# Engineering a nanobody against an AlpA family phage regulatory protein

The target is an AlpA family phage regulatory protein from Enterobacteriaceae, possibly a single domain of it. The binder is a 120-residue nanobody.

Target sequence: MTPEFISLDQAAAHFGISRSSIYNARRWHRPLFPRPVSLSIDRKHEYRFAELSEFLQNVAGDLLAKANAKREAAK

Starting design: EVQLVESGGGLVQPGGSLRLSCTTSTSISSLSGVGWYRQAPGKQRELVASIFRRGYINYADSMKGRFTISRDNARNTVFLEMNNLTTEDTAVYYCNAFSLDEDGDFDSYWGQGTQVTVSS

Predicted starting complex, target first:
Amino acid sequence: MTPEFISLDQAAAHFGISRSSIYNARRWHRPLFPRPVSLSIDRKHEYRFAELSEFLQNVAGDLLAKANAKREAAK
Amino acid sequence: EVQLVESGGGLVQPGGSLRLSCTTSTSISSLSGVGWYRQAPGKQRELVASIFRRGYINYADSMKGRFTISRDNARNTVFLEMNNLTTEDTAVYYCNAFSLDEDGDFDSYWGQGTQVTVSS
């Protein structure tokens, strides 16, 4: 099940990578990083899942592949 | 620990072309990406182009259409082809290799740079 909107913390859990990996990907590739959707209640930025996923595949796709392989090996 | 060697810089007339090379001491396919940056006198270092492990390419807006980044994984080499050069392209060009692991460790490695001078 894929959410339409996701926070960075939720994305870390979803992809099986650390929060630091996502934050460093943003820090070093800022011009490519998607803009957040507007958040008003808890001050957490959310992102369109498709946009965040595309960003991570483009700049850290090897990391996502390693995380998936690690999950498969643990079965 | 990743060592980078740039080559191909030099003196060229306006309108000319140069091809820079960056050879890495490790397999390019083991890195998250390789990019080119430049620094003109008195200016901050700026991104020119990056090529990511999975083939995604990013160009700085000011370089689009004139510069082309490419790679040869078998030779551990990344290229920057620069066309229609102007005096504003005069700078030291640096190769940068970077990797990001699943624990969030970001490693960034730089070459010593190669001078490109565009002058009449």

The starting design has no dependable position on the target, so its contacts cannot be assigned. All structures here are computed, and all binding outcomes are predictions drawn from them rather than measurements.

Each variant is built on the best design so far, called the reference, and compared with it. Changes are always in the binder, mainly in its variable loops CDR1, CDR2 and CDR3. Residues are numbered sequentially along each chain, not by an antibody scheme.

## Ser108Ile

Ser108, in CDR3, is small and polar and has no assigned partner. When Ser108Ile is introduced, the predicted complex with the target is weaker. The binder's position stays uncertain, so a larger, hydrophobic side chain here does not appear sufficient to anchor it.

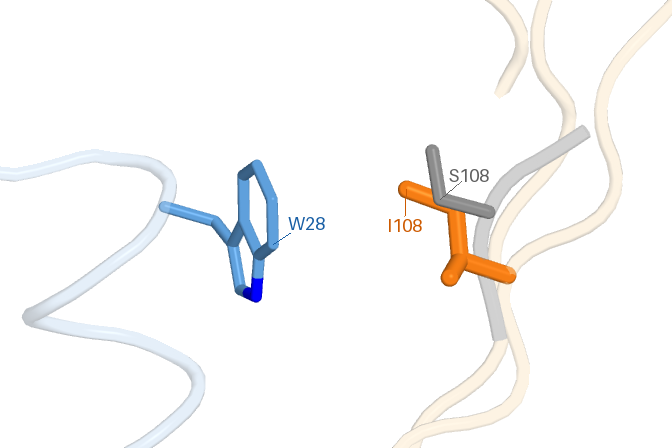
Ser108Ile near target Trp28, with the old side chain in gray, the new one in orange and target residues in blue. The close-ups each come from a single predicted structure, whose polar contacts are dashed; the text counts only contacts that most of the models share.

## Arg53Ser/Tyr56Gly

These changes remove a positive charge and an aromatic ring from CDR2, neither with known contacts. By the model's reckoning, the variant is a weaker binder than the reference. It still cannot be placed reliably, and the effects of the two changes cannot be separated.

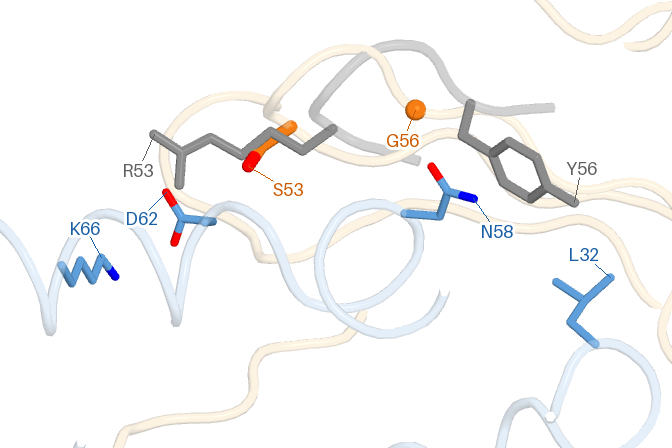
Arg53Ser/Tyr56Gly with target Leu32, Asn58, Asp62 and Lys66.

## Phe52Trp/Phe106Leu

Phe52 in CDR2 gives way to a larger ring, and Phe106 in CDR3 to an aliphatic side chain. Neither has an established partner. Together, the changes are predicted to destabilize the complex. No settled arrangement emerges to show which is responsible.

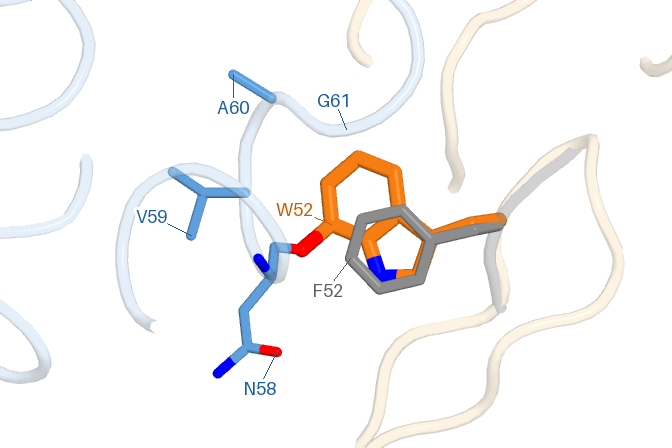
Phe52Trp with target Asn58, Val59, Ala60 and Gly61, the old binder laid onto the new pose.

## Asp101Asn

The contacts of Asp101, in CDR3, are unknown. Asparagine keeps its approximate shape but removes its negative charge. With Asp101Asn in place, the modelled complex is weaker. The binder remains unplaced, leaving no structural explanation.

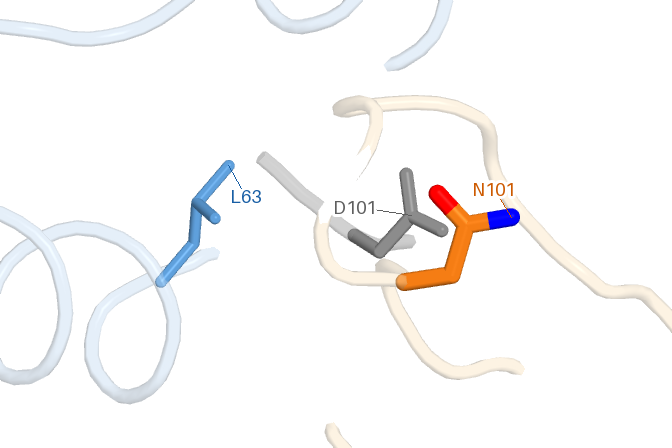
Asp101Asn near target Leu63.

## Ser32Lys/Arg54Ser

This pair adds a positive charge to CDR1 and removes one from CDR2, at positions without defined contacts. The model rates the variant a weaker binder than the reference and again cannot seat it with confidence. Net charge is unchanged, which suggests that the location or shape of the side chains matters.

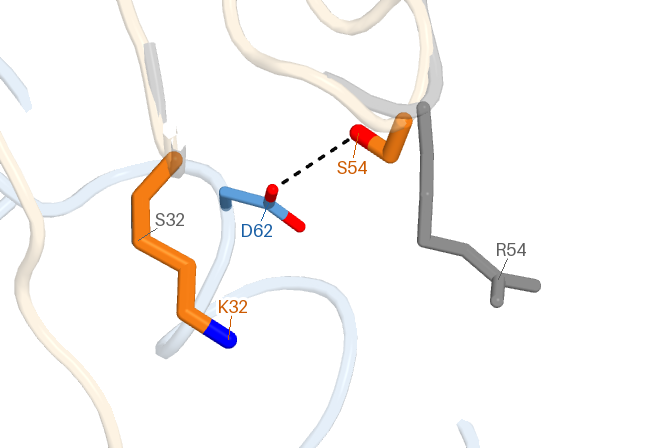
Ser32Lys/Arg54Ser with target Asp62, the old binder laid onto the new pose.

## Arg54Asn

Here CDR2's Arg54, still without a known partner, is replaced alone by a shorter, neutral residue. The predicted outcome is a less stable complex, with no reliable placement. Both variants lacking this arginine fare worse, hinting that its charge or reach is useful.

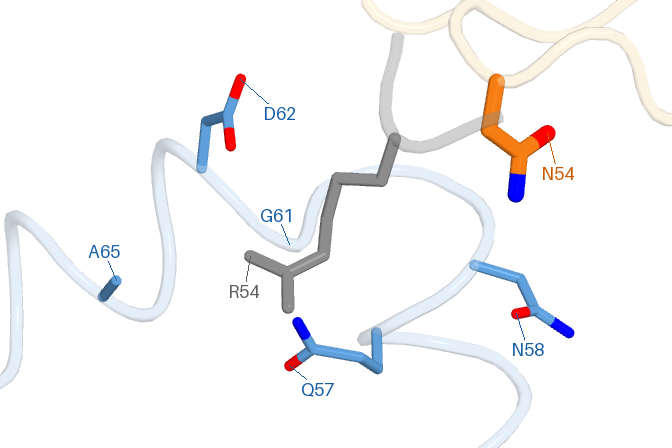
Arg54Asn with target Gln57, Asn58, Gly61, Asp62 and Ala65.

## Asn58Thr

The binder's Asn58, in CDR2, has no assigned contacts. Threonine is also polar but branches close to the backbone. When Asn58Thr is introduced, the computed complex is weaker. Its geometry is too uncertain to reveal why.

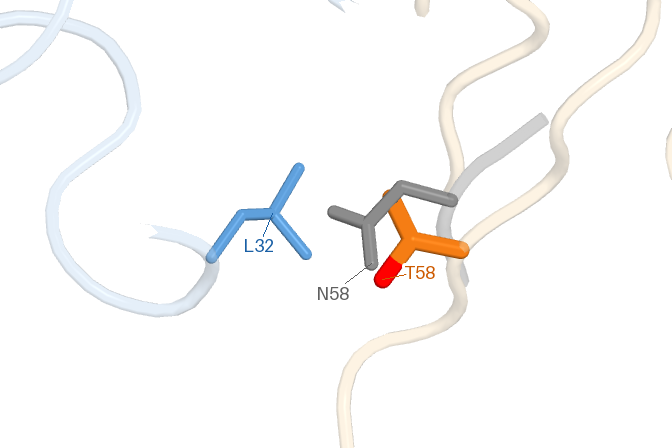
Asn58Thr near target Leu32.

## Gly104Asp

Gly104, in CDR3, likewise has no defined partner. By the model's estimate, the Gly104Asp variant binds more weakly than the reference, and it finds no settled position. Glycine permits backbone turns that other residues resist, so lost flexibility is one possible cause and the added charge is another.

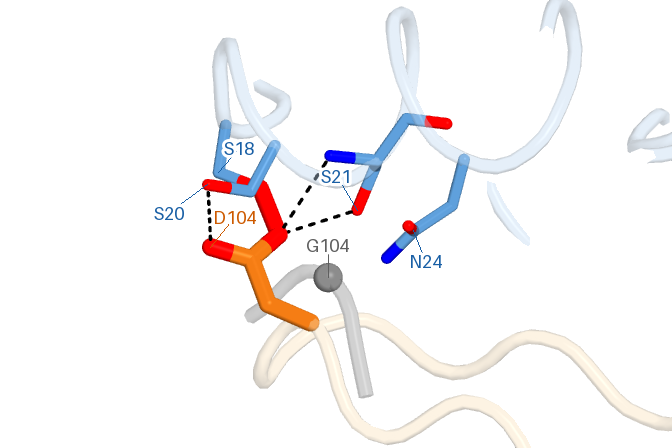
Gly104Asp with target Ser18, Ser20, Ser21 and Asn24.

## Ser32Asn/Asn58Gly

This variant lengthens the polar side chain at CDR1 position 32 and removes the side chain at CDR2 position 58, both without known contacts. The pair is predicted to stabilize the complex, and the variant becomes the reference.

The binder can now be placed. Its Asn32 lies lightly against target Val59 and Ala60, and its Gly58 grazes target Leu32. The amide may suit the target's backbone, while glycine may give CDR2 room that asparagine and threonine do not. Neither change is tested alone, so the credit belongs to the pair.

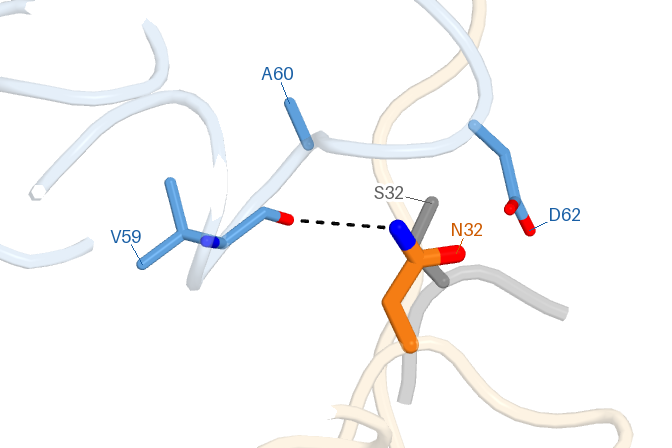
Ser32Asn with target Val59, Ala60 and Asp62.

## Asp101Met

In the new reference, CDR3's Asp101 only brushes target Ser21 and Leu63. When Asp101Met is introduced, the predicted complex is about as tight as before, and the reference stays. Methionine makes the same faint contacts. The position seems peripheral, although the earlier result with asparagine cautions against assuming that any residue will do.

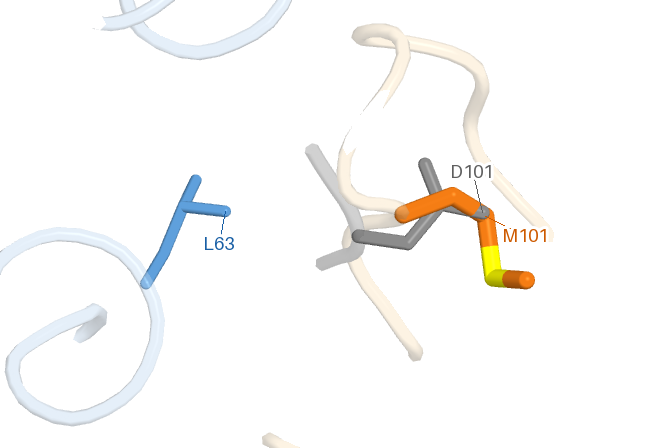
Asp101Met near target Leu63.

## Tyr59Gly

Despite its size, Tyr59 in CDR2 makes only glancing contact with target Leu32. By the model's reckoning, the Tyr59Gly variant is a stronger binder than the reference, and it takes over that role.

Gly59 is just as lightly engaged with target Leu32. Elsewhere, binder Leu100 stops packing against target Ser21, and binder Glu102 loses its salt bridge to target Lys66. The contacts therefore do not explain the gain. Possibly the ring restricts how the binder settles while contributing little itself.

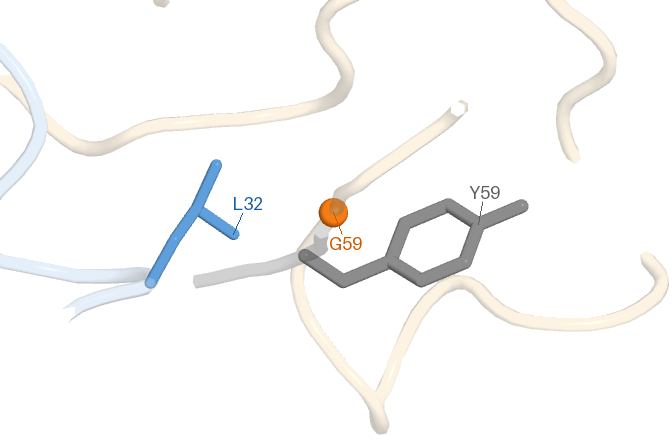
Tyr59Gly near target Leu32.

## Leu100Phe

Leu100, in CDR3, now just reaches target Leu63. Leu100Phe is predicted to destabilize the complex and is not kept. The ring does pack against target Ala60 and Leu63, so the added contact fails to account for the result. These small and aliphatic partners may accommodate a flexible leucine more easily than a rigid ring.

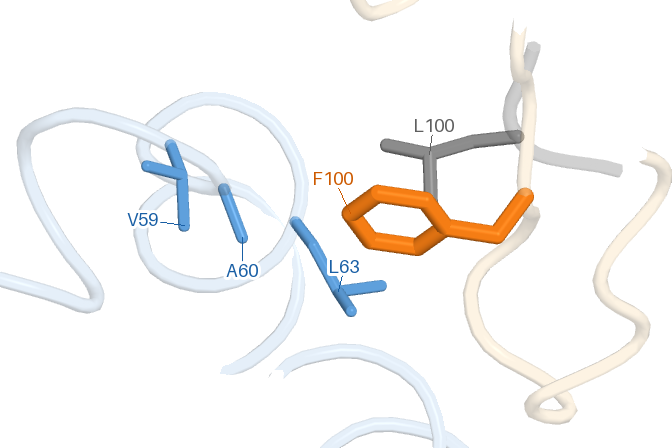
Leu100Phe with target Val59, Ala60 and Leu63.

## Gly33Ser

Gly33, in CDR1, has no consistent contact with the target. When Gly33Ser is introduced, the modelled complex is much tighter, and this variant becomes the reference.

Ser33 itself only skims target His29, and the larger differences are in CDR3. Leu100 now packs against target Ala60 and Leu63, and Glu102 regains its salt bridge to target Lys66. Meanwhile, the backbone of Gly104 loses a hydrogen bond to target Ser21, and Ser108 stops packing on target Trp28. The benefit is probably indirect: serine restricts the backbone more than glycine and may hold the neighboring loops in a more favorable arrangement.

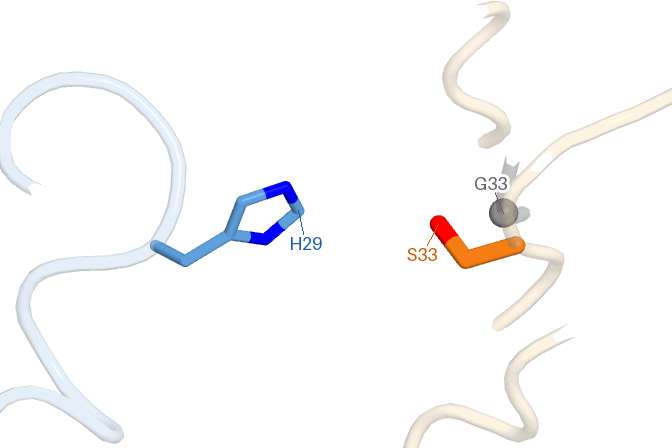
Gly33Ser near target His29.

## Arg54Asn/Ser108Ile

Arg54 in CDR2 now rests against target Gly61 and forms a salt bridge with target Asp62, while Ser108 in CDR3 grazes target Trp28. The model rates the Arg54Asn/Ser108Ile variant a far weaker binder than the reference.

Ile108 gains packing against target Trp28, but Asn54 has only faint contact with target Gln57 and Asn58. The lost salt bridge is a plausible cause, since a short, neutral amide cannot replace arginine's reach and charge. However, each change alone was unfavorable in the starting design, and both may contribute.

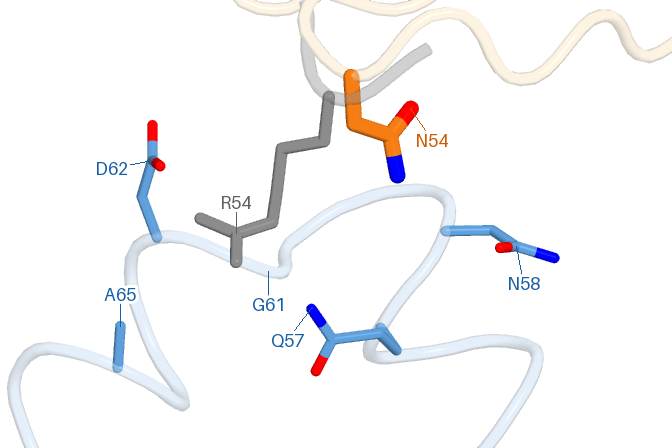
Arg54Asn with target Gln57, Asn58, Gly61, Asp62 and Ala65.

## Tyr56Gly

Tyr56, in CDR2, packs against Asn58 on a target helix. Tyr56Gly is predicted to destabilize the complex severely, and the binder no longer has a dependable position. The ring probably provides a broad surface against the helix and may also help shape CDR2. Unlike Tyr59, this tyrosine is well engaged with the target, which may explain why the same substitution has the opposite effect.

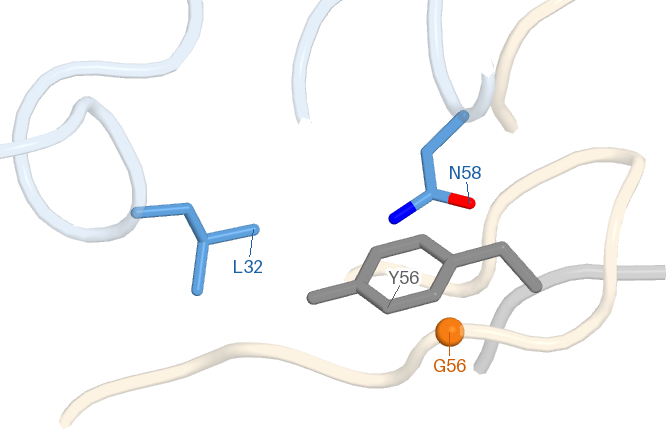
Tyr56Gly with target Leu32 and Asn58.

## Phe106Ala

Phe106, in CDR3, lies against a helical patch formed by target Asn24, Ala25, Trp28 and His29. When Phe106Ala is introduced, the predicted complex is weaker.

Of those partners, alanine retains only Asn24. Binder Asn32 also loses a hydrogen bond to the backbone of target Val59, and the backbone of binder Asp103 loses one to target Ser21. Binder Leu100 leaves target Ala60 and picks up Ser21, while binder Ser108 packs on target Trp28. A methyl group apparently cannot cover the patch as the ring does, and the surrounding interface shifts.

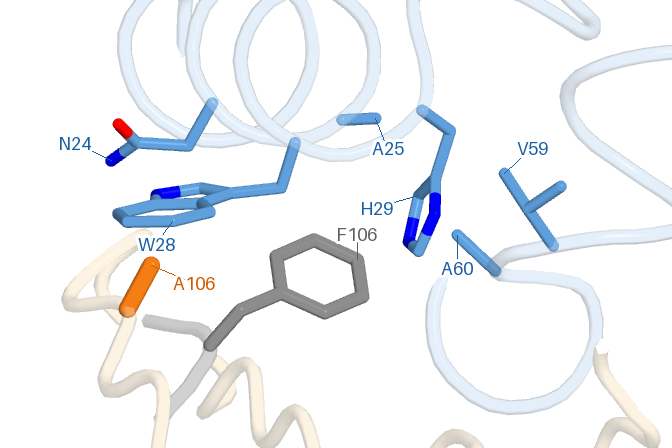
Phe106Ala with target Asn24, Ala25, Trp28, His29, Val59 and Ala60.

## Arg54Asn/Phe106Ala

This pair replaces both the arginine that contacts target Gly61 and Asp62 and the ring that covers target Asn24, Ala25, Trp28 and His29. By the model's reckoning, the variant is a far weaker binder than the reference.

Ala106 again keeps only target Asn24, and Asn54 packs against and hydrogen-bonds to target Asn58. Binder Ser33 gains a hydrogen bond to target His29, while binder Phe52 and Phe98 gain packing on target Asn58 and Val59, respectively. Binder Leu100 loses target Ala60, and binder Asp103 loses its backbone bond to target Ser21. The drop exceeds that of Phe106Ala alone, suggesting that the new neutral contacts cannot replace the Arg54 salt bridge.

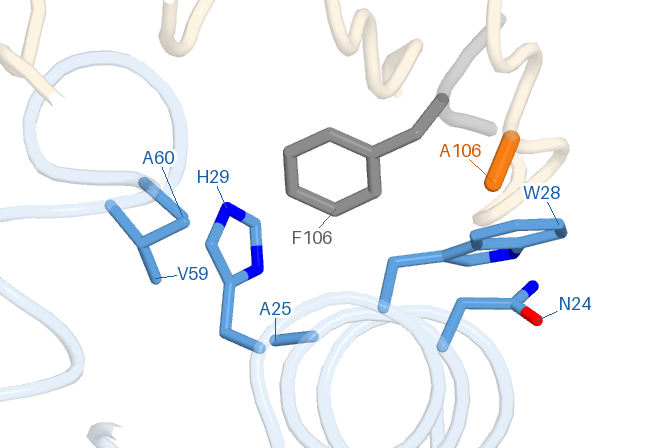
Phe106Ala, in the variant also carrying Arg54Asn, with target Asn24, Ala25, Trp28, His29, Val59 and Ala60.

## Gly59Tyr

Gly59, in CDR2, is in marginal contact with target Leu32. This change restores the original tyrosine, now with Ser33 present. The predicted outcome is a much less stable complex.

Tyr59 still only grazes target Leu32, but other contacts shift. Binder Tyr37 gains a hydrogen bond to the backbone of target Trp28, and binder Tyr56 packs on target Val59. In CDR3, the backbone of Gly104 bonds to target Ser21 instead of Asn24, Asp103 loses its bond to target Ser21, and Phe106 loses target His29. As the earlier removal suggested, the ring seems to favor a poorer seating of the binder.

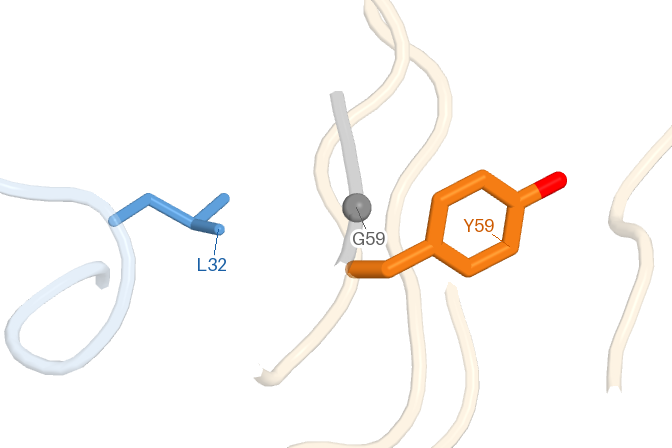
Gly59Tyr near target Leu32.

## The final design

The best design overall is Ser32Asn/Gly33Ser/Asn58Gly/Tyr59Gly. It is predicted to bind far better than the starting design, and its modelled interface is moderately confident.

Final sequence: EVQLVESGGGLVQPGGSLRLSCTTSTSISSLNSVGWYRQAPGKQRELVASIFRRGYIGGADSMKGRFTISRDNARNTVFLEMNNLTTEDTAVYYCNAFSLDEDGDFDSYWGQGTQVTVSS

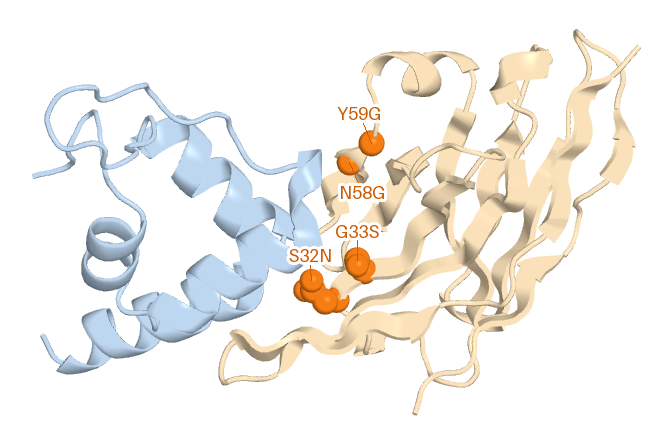
The whole final complex, with the target in pale blue, the binder in pale orange and side chains that differ from the start as orange spheres.

## What this target wants from a binder

The predictions favor hydrophobic and aromatic side chains across a largely helical surface. Binder Phe106 covers target Asn24, Ala25, Trp28 and His29, joined by binder Phe98 at Trp28 and His29. Binder Phe52 meets target His29, Leu32 and Val59, and framework Leu47 meets target Pro31 and Leu32. Binder Tyr56 lies against target Asn58, and binder Leu100 against target Ala60 and Leu63.

Complementary charges and hydrogen bonds complete the modelled interface. Binder Arg53 and Arg54 pair with target Asp62, and binder Glu102 with target Lys66. Binder Asn32 bonds to the backbone of target Val59, while the backbones of binder Asp103 and Gly104 bond to target Ser21 and Asn24, respectively.

The best-supported preferences in the binder are an aromatic ring at 56 and 106, arginine at 54, serine at 33 and glycine at 59. Asn32 and Gly58 are supported only as a pair. The predictions argue against stripping the engaged rings, neutralizing Arg54, or placing a ring at 59 or 100. They favor keeping the large side chains that already fit the target and adjusting the lightly engaged residues nearby, which appear to govern how the binder sits.